# Substitutions in a minibinder against a Paenibacillaceae peptidase A2 domain-containing protein

The target was a peptidase A2 domain-containing protein from Paenibacillaceae.

Target sequence: MRIQIQNGLPIVSMTLKQDQKSIHLTNVLFDTGCAATVFDTDLLSRIGIQIDFMNGKAKRMYGIGGTSEICYEQIIPNLKIDTIQFTSFPIQLGSIQEPYGFDGILGIDFMLRAKLKADFESLQIFYSS

Starting minibinder: DEPIRAARRLLREGISNPEFYRRAIRMLRRLARSARDDAIRREVESQARLLEEAVRKDGDNEDREIIVKVFIRLYRKVRASN

A model of the two together, with the target as the first chain:
Amino acid sequence: MRIQIQNGLPIVSMTLKQDQKSIHLTNVLFDTGCAATVFDTDLLSRIGIQIDFMNGKAKRMYGIGGTSEICYEQIIPNLKIDTIQFTSFPIQLGSIQEPYGFDGILGIDFMLRAKLKADFESLQIFYSS
Amino acid sequence: DEPIRAARRLLREGISNPEFYRRAIRMLRRLARSARDDAIRREVESQARLLEEAVRKDGDNEDREIIVKVFIRLYRKVRASN
């Protein structure tokens, strides 16, 4: 996985797969300061992922200055992110493309689960699992 | 836009969860019937079914906010494609 610096921010690309559908996201913010990984609801809808009101929970995400955004946290069965198959990893679904321009925010929760090593000298990210 | 304003009013009306869910489902099904794009119509219909399955869930105000946001997002998607 390569890091591209865009407007001073570390941006990564990844492929999400659900069942037989996939989407390639090219504008994902790599953010060690974010506790929870978020993907844009409209983009994930393209591979058949929708908010499942029975099996998730609304969560409010707070920003600088006390602003907040509400996201929906749920486990998506059979979700694959690049080479990693998830069985019980909660993700957040939210409207992030319109106000921020990102396809997703890759948070510390994913980085710990995937055992990532980020090298900012070479601008590369390595999966260690 | 009147459907967006109606959805936001629903959030503030202080009605019971069964009534909130019934009205939100009705709004989604009406939206689906107005969609000209087949794929978008099926997306709205599927979202309505997922909400219907949750009608007996004792959701809080934040769950209601998500439902209203889902409706507004889908309304805009239908409108942009029509």
């Amino acid at each position: 996985m390569r890091i591209q610096i865009q407007n001073g921010l570390p941006i990564v690309s990844m492929t999400l797969k659900q069942d037989q559908k996939s989407i390639h996201l090219t504008n994902v913010l790599f953010d060690t300061g974010c506790a929870a990984t978020v993907f844009d609801t409209d983009l994930l809808s393209r591979i058949g992922i929708q908010i499942d009101f029975m099996n998730g929970k609304a969560k409010r995400m707070y920003g600088i200055g006390g602003t907040s955004e509400i996201c929906y946290e749920q486990i998506i069965p059979n979700l694959k992110i690049d080479t990693i198959q998830f069985t019980s990893f909660p993700i957040q679904l939210g409207s992030i493309q319109e106000p921020y321009g990102f396809d997703g925010i890759l948070g510390i929760d994913f980085m710990l689960r995937a055992k990532l090593k980020a090298d900012f000298e070479s601008l590369q990210i390595f999966y260690s699992s | 836009d009147e459907p967006i304003r109606a959805a936001r009013r629903l959030l503030r009306e202080g009605i019971s969860n069964p009534e909130f869910y019934r009205r939100a489902i009705r709004m989604l099904r009406r939206l689906a019937r107005s969609a000209r794009d087949d794929a978008i119509r099926r997306e709205v219909e599927s979202q309505a079914r997922l909400l219907e399955e949750a009608v007996r869930k004792d959701g809080d105000n934040e769950d209601r906010e998500i439902i209203v946001k889902v409706f507004i997002r889908l309304y805009r998607k239908v409108r942009a494609s029509n």

All structures and binding effects described here were predicted by computation, not measured.

## I67Y

The first mutant put tyrosine in place of the binder's Ile67, which sat in helix 4 against target Phe53. It ranked lower than the starting design and was dropped. Tyrosine still touched Phe53, but binder Gln47 and Val70 lost that ring while Ile66 moved onto it. The larger side chain may have disturbed how its neighbours shared this hydrophobic patch.

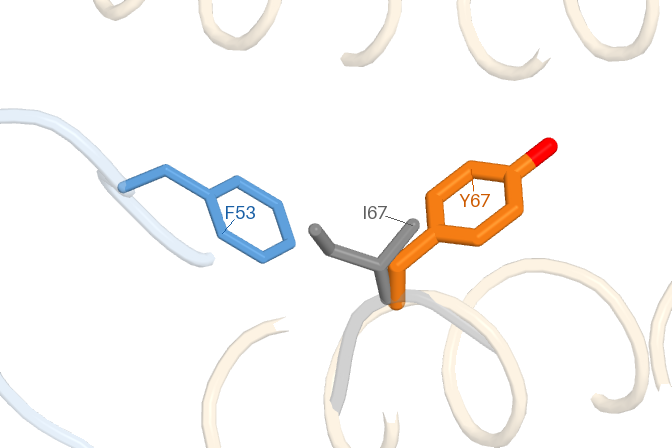
I67Y beside target Phe53, with the old side chain in gray, the new one in orange and target residues in blue. These views use one predicted model apiece and draw its polar contacts as dashes; some don't hold up in repeat predictions, and the text doesn't count them.

## L51A+K77R

Binder Leu51, in helix 3, rested on target Phe53, while Lys77, in helix 4, hydrogen-bonded to target Ser45. With alanine and arginine in their places, the design was predicted to bind far worse.

Both contacts survived, and arginine added a salt bridge to target Asp42. However, binder Ile66 lost target Ile51, and binder Lys69 lost its salt bridge to target Glu69. Alanine's smaller hydrophobic surface may also have mattered, but neither substitution was tested alone.

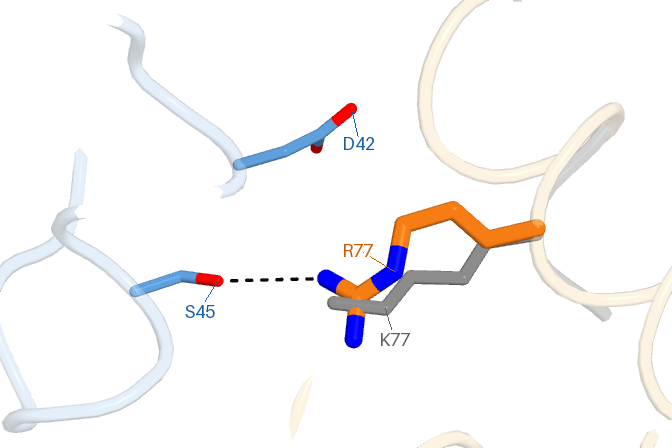
K77R with target Asp42 and Ser45.

## Q47E+E53D+R73I+K77A

In helix 3, Gln47 touched target Gln50 and Phe53 and hydrogen-bonded to the Ile51 backbone, while Glu53 grazed target Met54. In helix 4, Arg73 met target Thr41 and paired with Asp42, and Lys77 bonded to target Ser45.

This mutant ranked far lower and could not be placed reliably on the target. Stripping two positive charges from near Asp42 while altering a backbone hydrogen bond was a plausible cause.

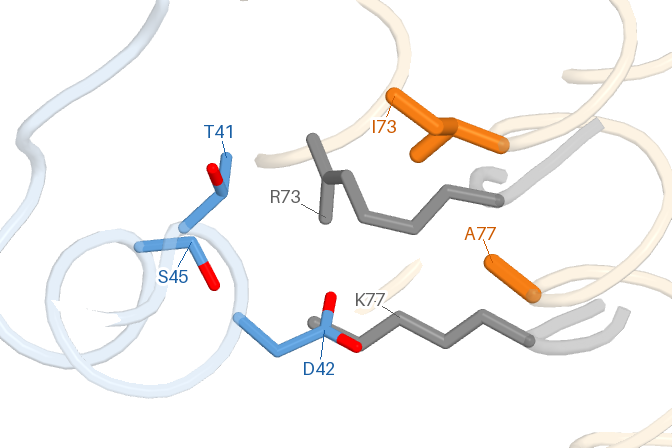
R73I+K77A laid onto the earlier design's pose, near target Thr41, Asp42 and Ser45.

## L50M+E53A+N61Q+I66F

Binder Leu50 lay against target Gln50, binder Glu53 brushed target Met54, and binder Asn61 had no lasting partner. Ile66, in helix 4, sat among target Ile51, Ala58, Ile70, Cys71 and Tyr72. The mutant came out ahead in the prediction and became the parent sequence, the base for further substitutions.

Phe66 kept those contacts except Ala58. Met50 and Ala53 only skimmed the target, and Gln61 stayed free. Elsewhere, binder Asp60 gained a salt bridge to target Lys57. An aromatic ring may have filled the hydrophobic site more fully, though the gain belonged to all four substitutions together.

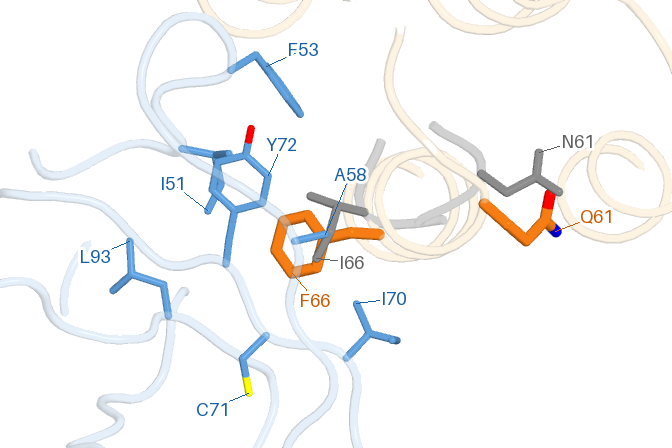
N61Q+I66F with target residues including Ile51, Ile70, Cys71 and Tyr72.

## D37V+D60K

Two binder loop aspartates changed: Asp37, which had no consistent target contact, and Asp60, the partner of target Lys57. The pair ranked lower than the parent sequence. Neither new residue engaged the target, and binder Glu62 lost its salt bridge to target Arg60. Reversing the charge that faced a lysine probably contributed.

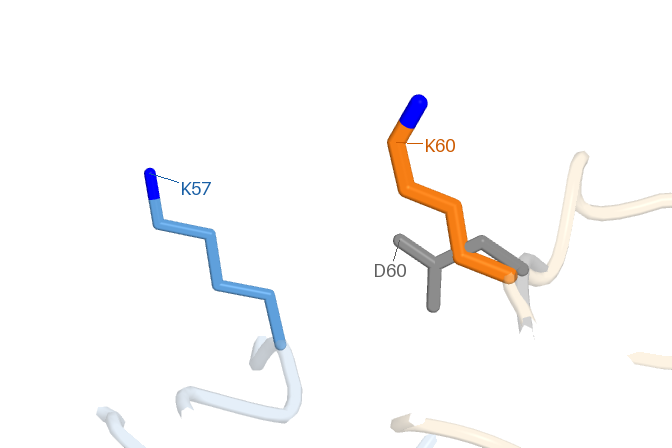
D60K with target Lys57.

## M50Q+F66E

Binder Met50 lightly touched target Gln50, Ile51 and Phe53, whereas Phe66 nestled against target Ile51, Ile70, Cys71 and Tyr72. Predicted binding was far worse with glutamine and glutamate there.

The new glutamine remained peripheral, and Glu66 retained only Tyr72. Burying a charge among nonpolar side chains is costly, which made F66E the likelier cause.

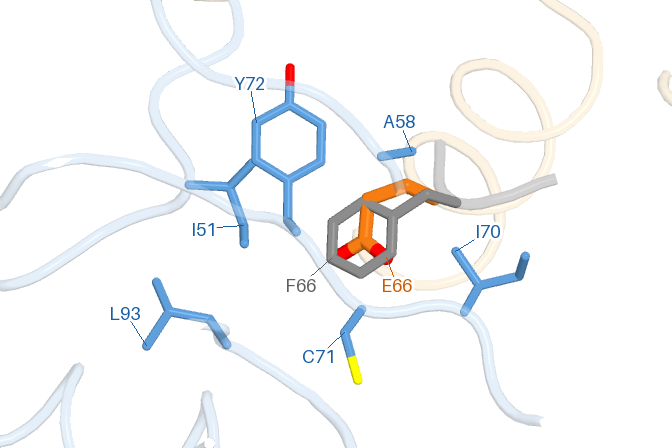
F66E amid target Ile51, Ala58, Ile70, Cys71, Tyr72 and Leu93.

## M50H+L51I+E65Q+K77P

Along with the loosely engaged Met50, this mutant changed binder Leu51, on target Phe53, and binder Lys77, bonded to target Ser45. It also neutralized Glu65 in helix 4, which paired with target Arg60 and touched Ile70.

It came out far behind in the prediction, with no trustworthy binding arrangement. Proline could have distorted helix 4, and glutamine could not form a salt bridge, but the four effects were inseparable.

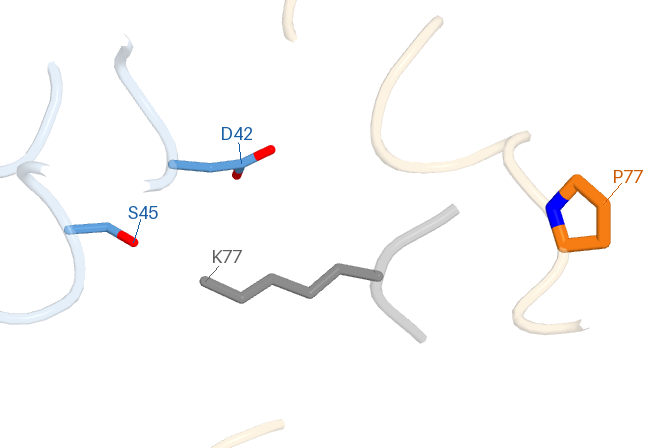
K77P laid onto the earlier design's pose, near target Asp42 and Ser45.

## K57T+E65Y

The binder's Lys57 reached from a loop to hydrogen-bond with the backbone of target Phe53, Met54 and Gly56. Binder Glu65 paired with target Arg60 and lay against Ile70. Replacing both gave a design that ranked far lower.

Thr57 made no stable contact, and Tyr65 kept only Ile70. Threonine was probably too short to reach the backbone, while tyrosine lacked the charge that suited Arg60.

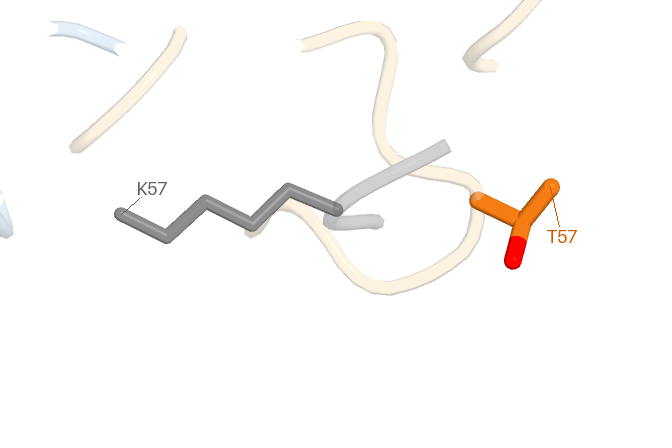
K57T with the old binder laid onto the new pose and no target residue near enough to draw.

## Q47L

Binder Gln47 touched target Gln50 and Ile51 and hydrogen-bonded to the latter's backbone. With leucine as the only change, the mutant was predicted to bind far worse.

Leu47 found no steady partner, and the hydrogen bonds from binder Ser46 to target Gln50 and from binder Lys77 to target Ser45 also vanished. The glutamine amide seemed to position helix 3 through a bond that a hydrocarbon side chain cannot make.

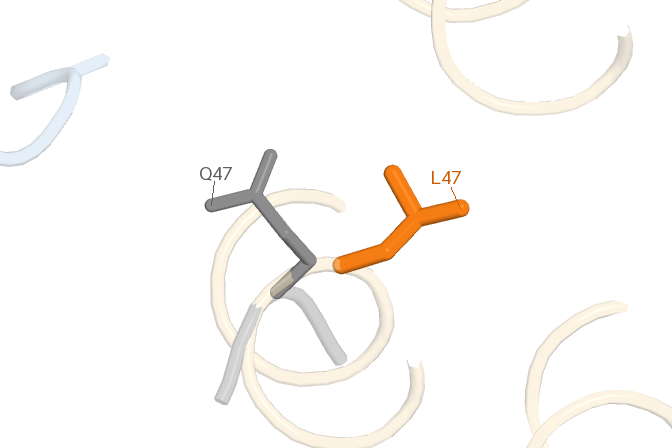
Q47L with the old binder laid onto the new pose and no target residue within drawing range.

## E62D

Glu62, in the binder's helix 4, formed a salt bridge with target Arg60 and leaned on Ile70. Shortening it to aspartate left the ranking about the same, and the parent sequence kept glutamate. Asp62 preserved both contacts, suggesting that either length of acidic side chain could serve.

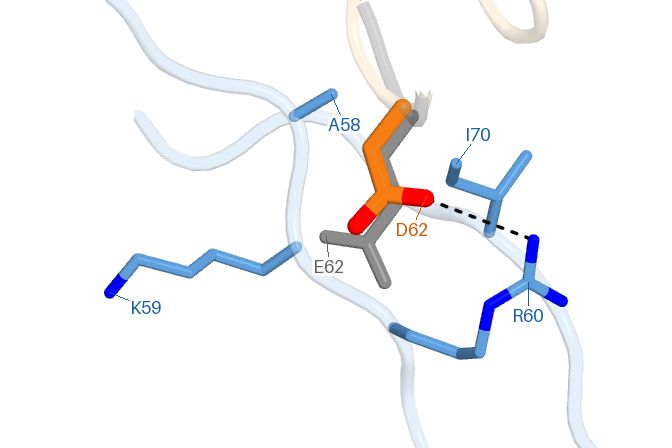
E62D with target Ala58, Lys59, Arg60 and Ile70.

## E62L

Leucine next replaced the same glutamate, the partner of target Arg60 and Ile70. This mutant ranked lower. Leu62 only brushed target Phe53 and Tyr72, and binder Lys57 lost hydrogen bonds to the target backbone. Hydrophobic bulk apparently could not stand in for the charge pair.

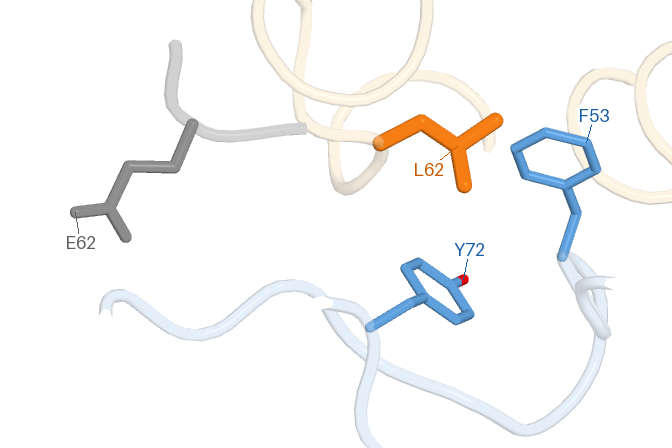
E62L near target Phe53 and Tyr72, with the old binder laid onto the new pose.

## E62S

Serine put a small, neutral, polar group where binder Glu62 had met target Arg60 and Ile70. It came out behind in the prediction. Ser62 held no persistent contact, and binder Gln47 lost its packing against target Gln50 and Ile51. Together, the three substitutions suggested that position 62 needed negative charge, with polarity alone falling short.

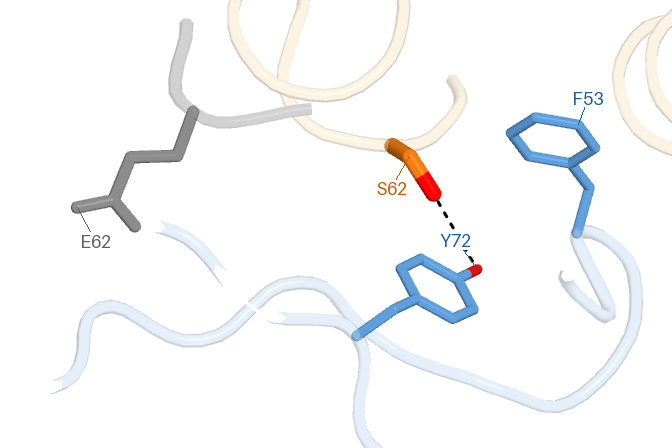
E62S near target Phe53 and Tyr72, with the old binder laid onto the new pose.

## D63E

Binder Asp63, in helix 4, touched target Lys57 and Ala58, forming a salt bridge with the first and a hydrogen bond to the backbone of the second. The glutamate mutant was predicted to bind better, and D63E joined the parent sequence.

Glu63 kept the Ala58 bond and now both packed against and hydrogen-bonded to target Tyr72, which also gained a bond from binder Lys57. The extra methylene probably supplied the reach, apparently outweighing the loss of salt bridges from binder positions 60 and 63 to target Lys57.

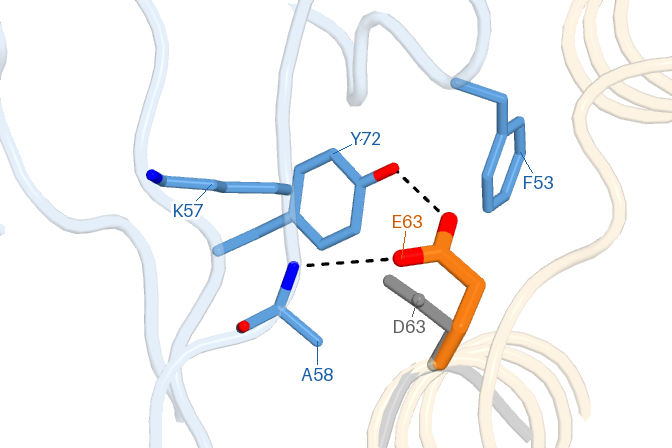
D63E with target Phe53, Lys57, Ala58 and Tyr72.

## E13Q+V70T

Glu13 lay in a binder loop without a regular target partner, and Val70, in helix 4, rested on target Phe53. The double mutant ranked higher, so both substitutions were carried forward.

Gln13 remained unengaged, and Thr70, similar in shape to valine, still met Phe53. Binder Lys77 gained a salt bridge to target Asp42, but binder Glu43 also approached that like charge. These mixed changes did not clearly explain the gain.

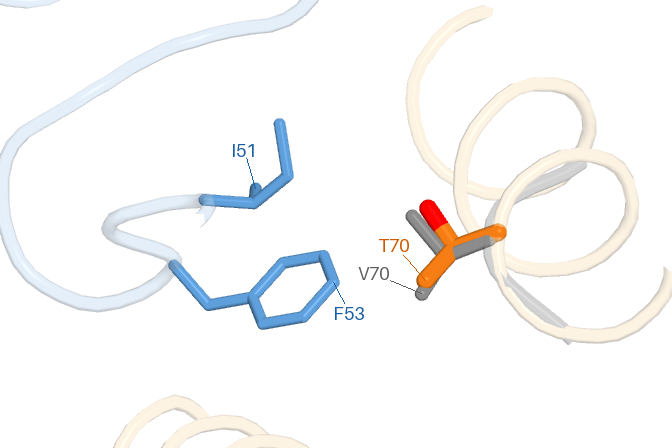
V70T with target Ile51 and Phe53.

## E43D+L51Q+A54H+F66L

In helix 3, Glu43 lay near target Asp42, Leu51 touched target Phe53, and Ala54 touched target Phe53 and Met54. Binder Phe66 occupied the site around target Ile70 and Tyr72. Changing all four put the design far behind in the prediction.

Each new residue found partners: Asp43 bonded to target Gln50, while Gln51, His54 and Leu66 all met target Phe53. Yet binder Ser46 and Gln47 lost their hydrogen bonds to the target, as with Q47L, and that may have outweighed the new contacts.

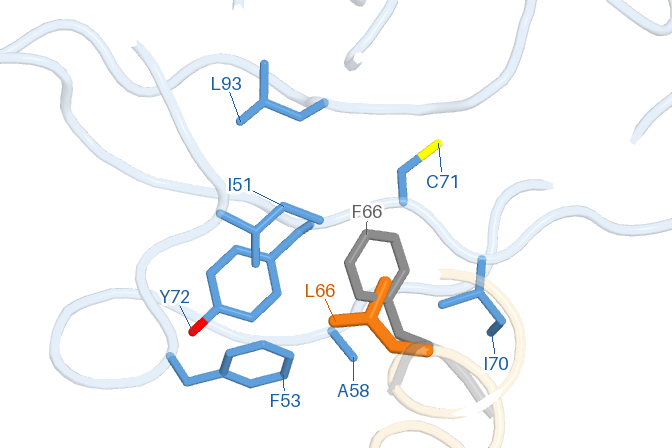
F66L among target residues including Ile51, Phe53, Ala58, Ile70 and Tyr72.

## Q47W+R56Y+T70I+K77H

Binder Gln47 bonded to the backbone of target Ile51, and the binder's loop residue Arg56 had no steady partner. In helix 4, Thr70 touched target Phe53, and Lys77 engaged target Asp42 and Ser45. This combination ranked far lower.

Trp47 lay against Ile51 and Phe53 without the hydrogen bond. The new Tyr56 and Ile70 made no lasting contact, and His77 merely grazed Asp42. Losing polar links on both helices was a likely cause.

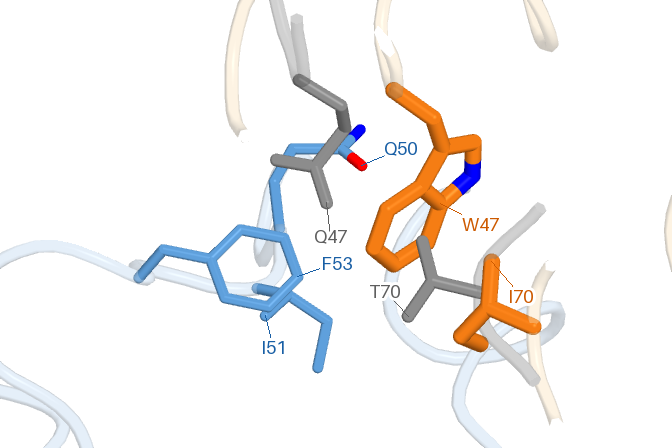
Q47W+T70I with target Gln50, Ile51 and Phe53.

## E62L revisited

The parent sequence now included D63E and E13Q+V70T, and its Glu62 still contacted target Arg60 and Ile70. This time the leucine mutant was predicted to bind far worse.

Leu62 again only skimmed target Phe53 and Tyr72, while neighbouring Glu63 lost its hydrogen bonds to target Ala58 and Tyr72. The salt bridge may have helped hold Glu63 in place, which would account for the larger penalty.

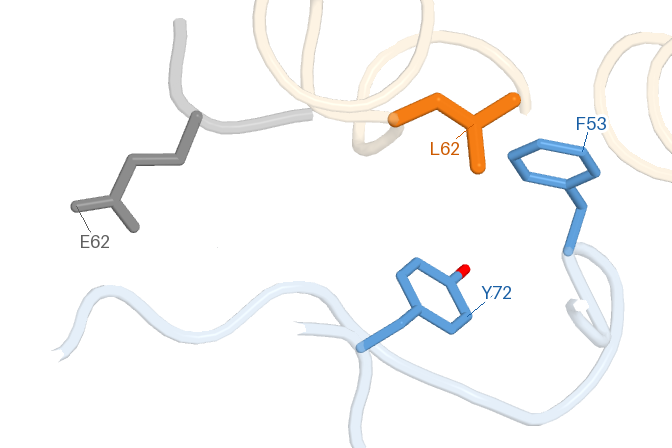
E62L near target Phe53 and Tyr72, with the old binder overlaid on the new pose.

## The resulting design

The best design carried E13Q+L50M+E53A+N61Q+D63E+I66F+V70T. It ranked far higher than the start, and its interface was predicted with confidence.

Final sequence: DEPIRAARRLLRQGISNPEFYRRAIRMLRRLARSARDDAIRREVESQARMLEAAVRKDGDQEEREFIVKTFIRLYRKVRASN

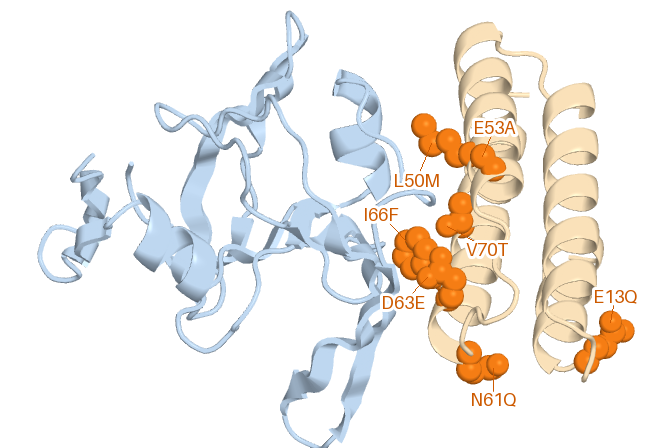
The final complex, with the target in pale blue, the binder in pale orange and side chains that differ from the start as orange spheres.

## What this target wants from a binder

The predictions favored a hydrophobic center presented by helices 3 and 4. Binder Phe66 fitted against target Ile51, Ile70, Cys71 and Tyr72, while the more modest side chains of binder Leu51, Ala54, Ile67 and Thr70 shared target Phe53.

Around that center, they favored specific polar partners, best supported by the single substitutions: glutamine at binder position 47 for the target's Ile51 backbone, either acid at 62 for target Arg60, and glutamate at 63 for target Ala58 and Tyr72. Combined substitutions gave less direct support for keeping binder Lys57, binder Glu65 opposite target Arg60, and binder Arg73 and Lys77 opposite target Asp42.

The predictions disfavored leucine at binder position 47, neutral residues at 62 and tyrosine at 67. Negative charge at 66, positive charge at 60 and proline at 77 also looked worth avoiding, although each was seen only alongside other substitutions.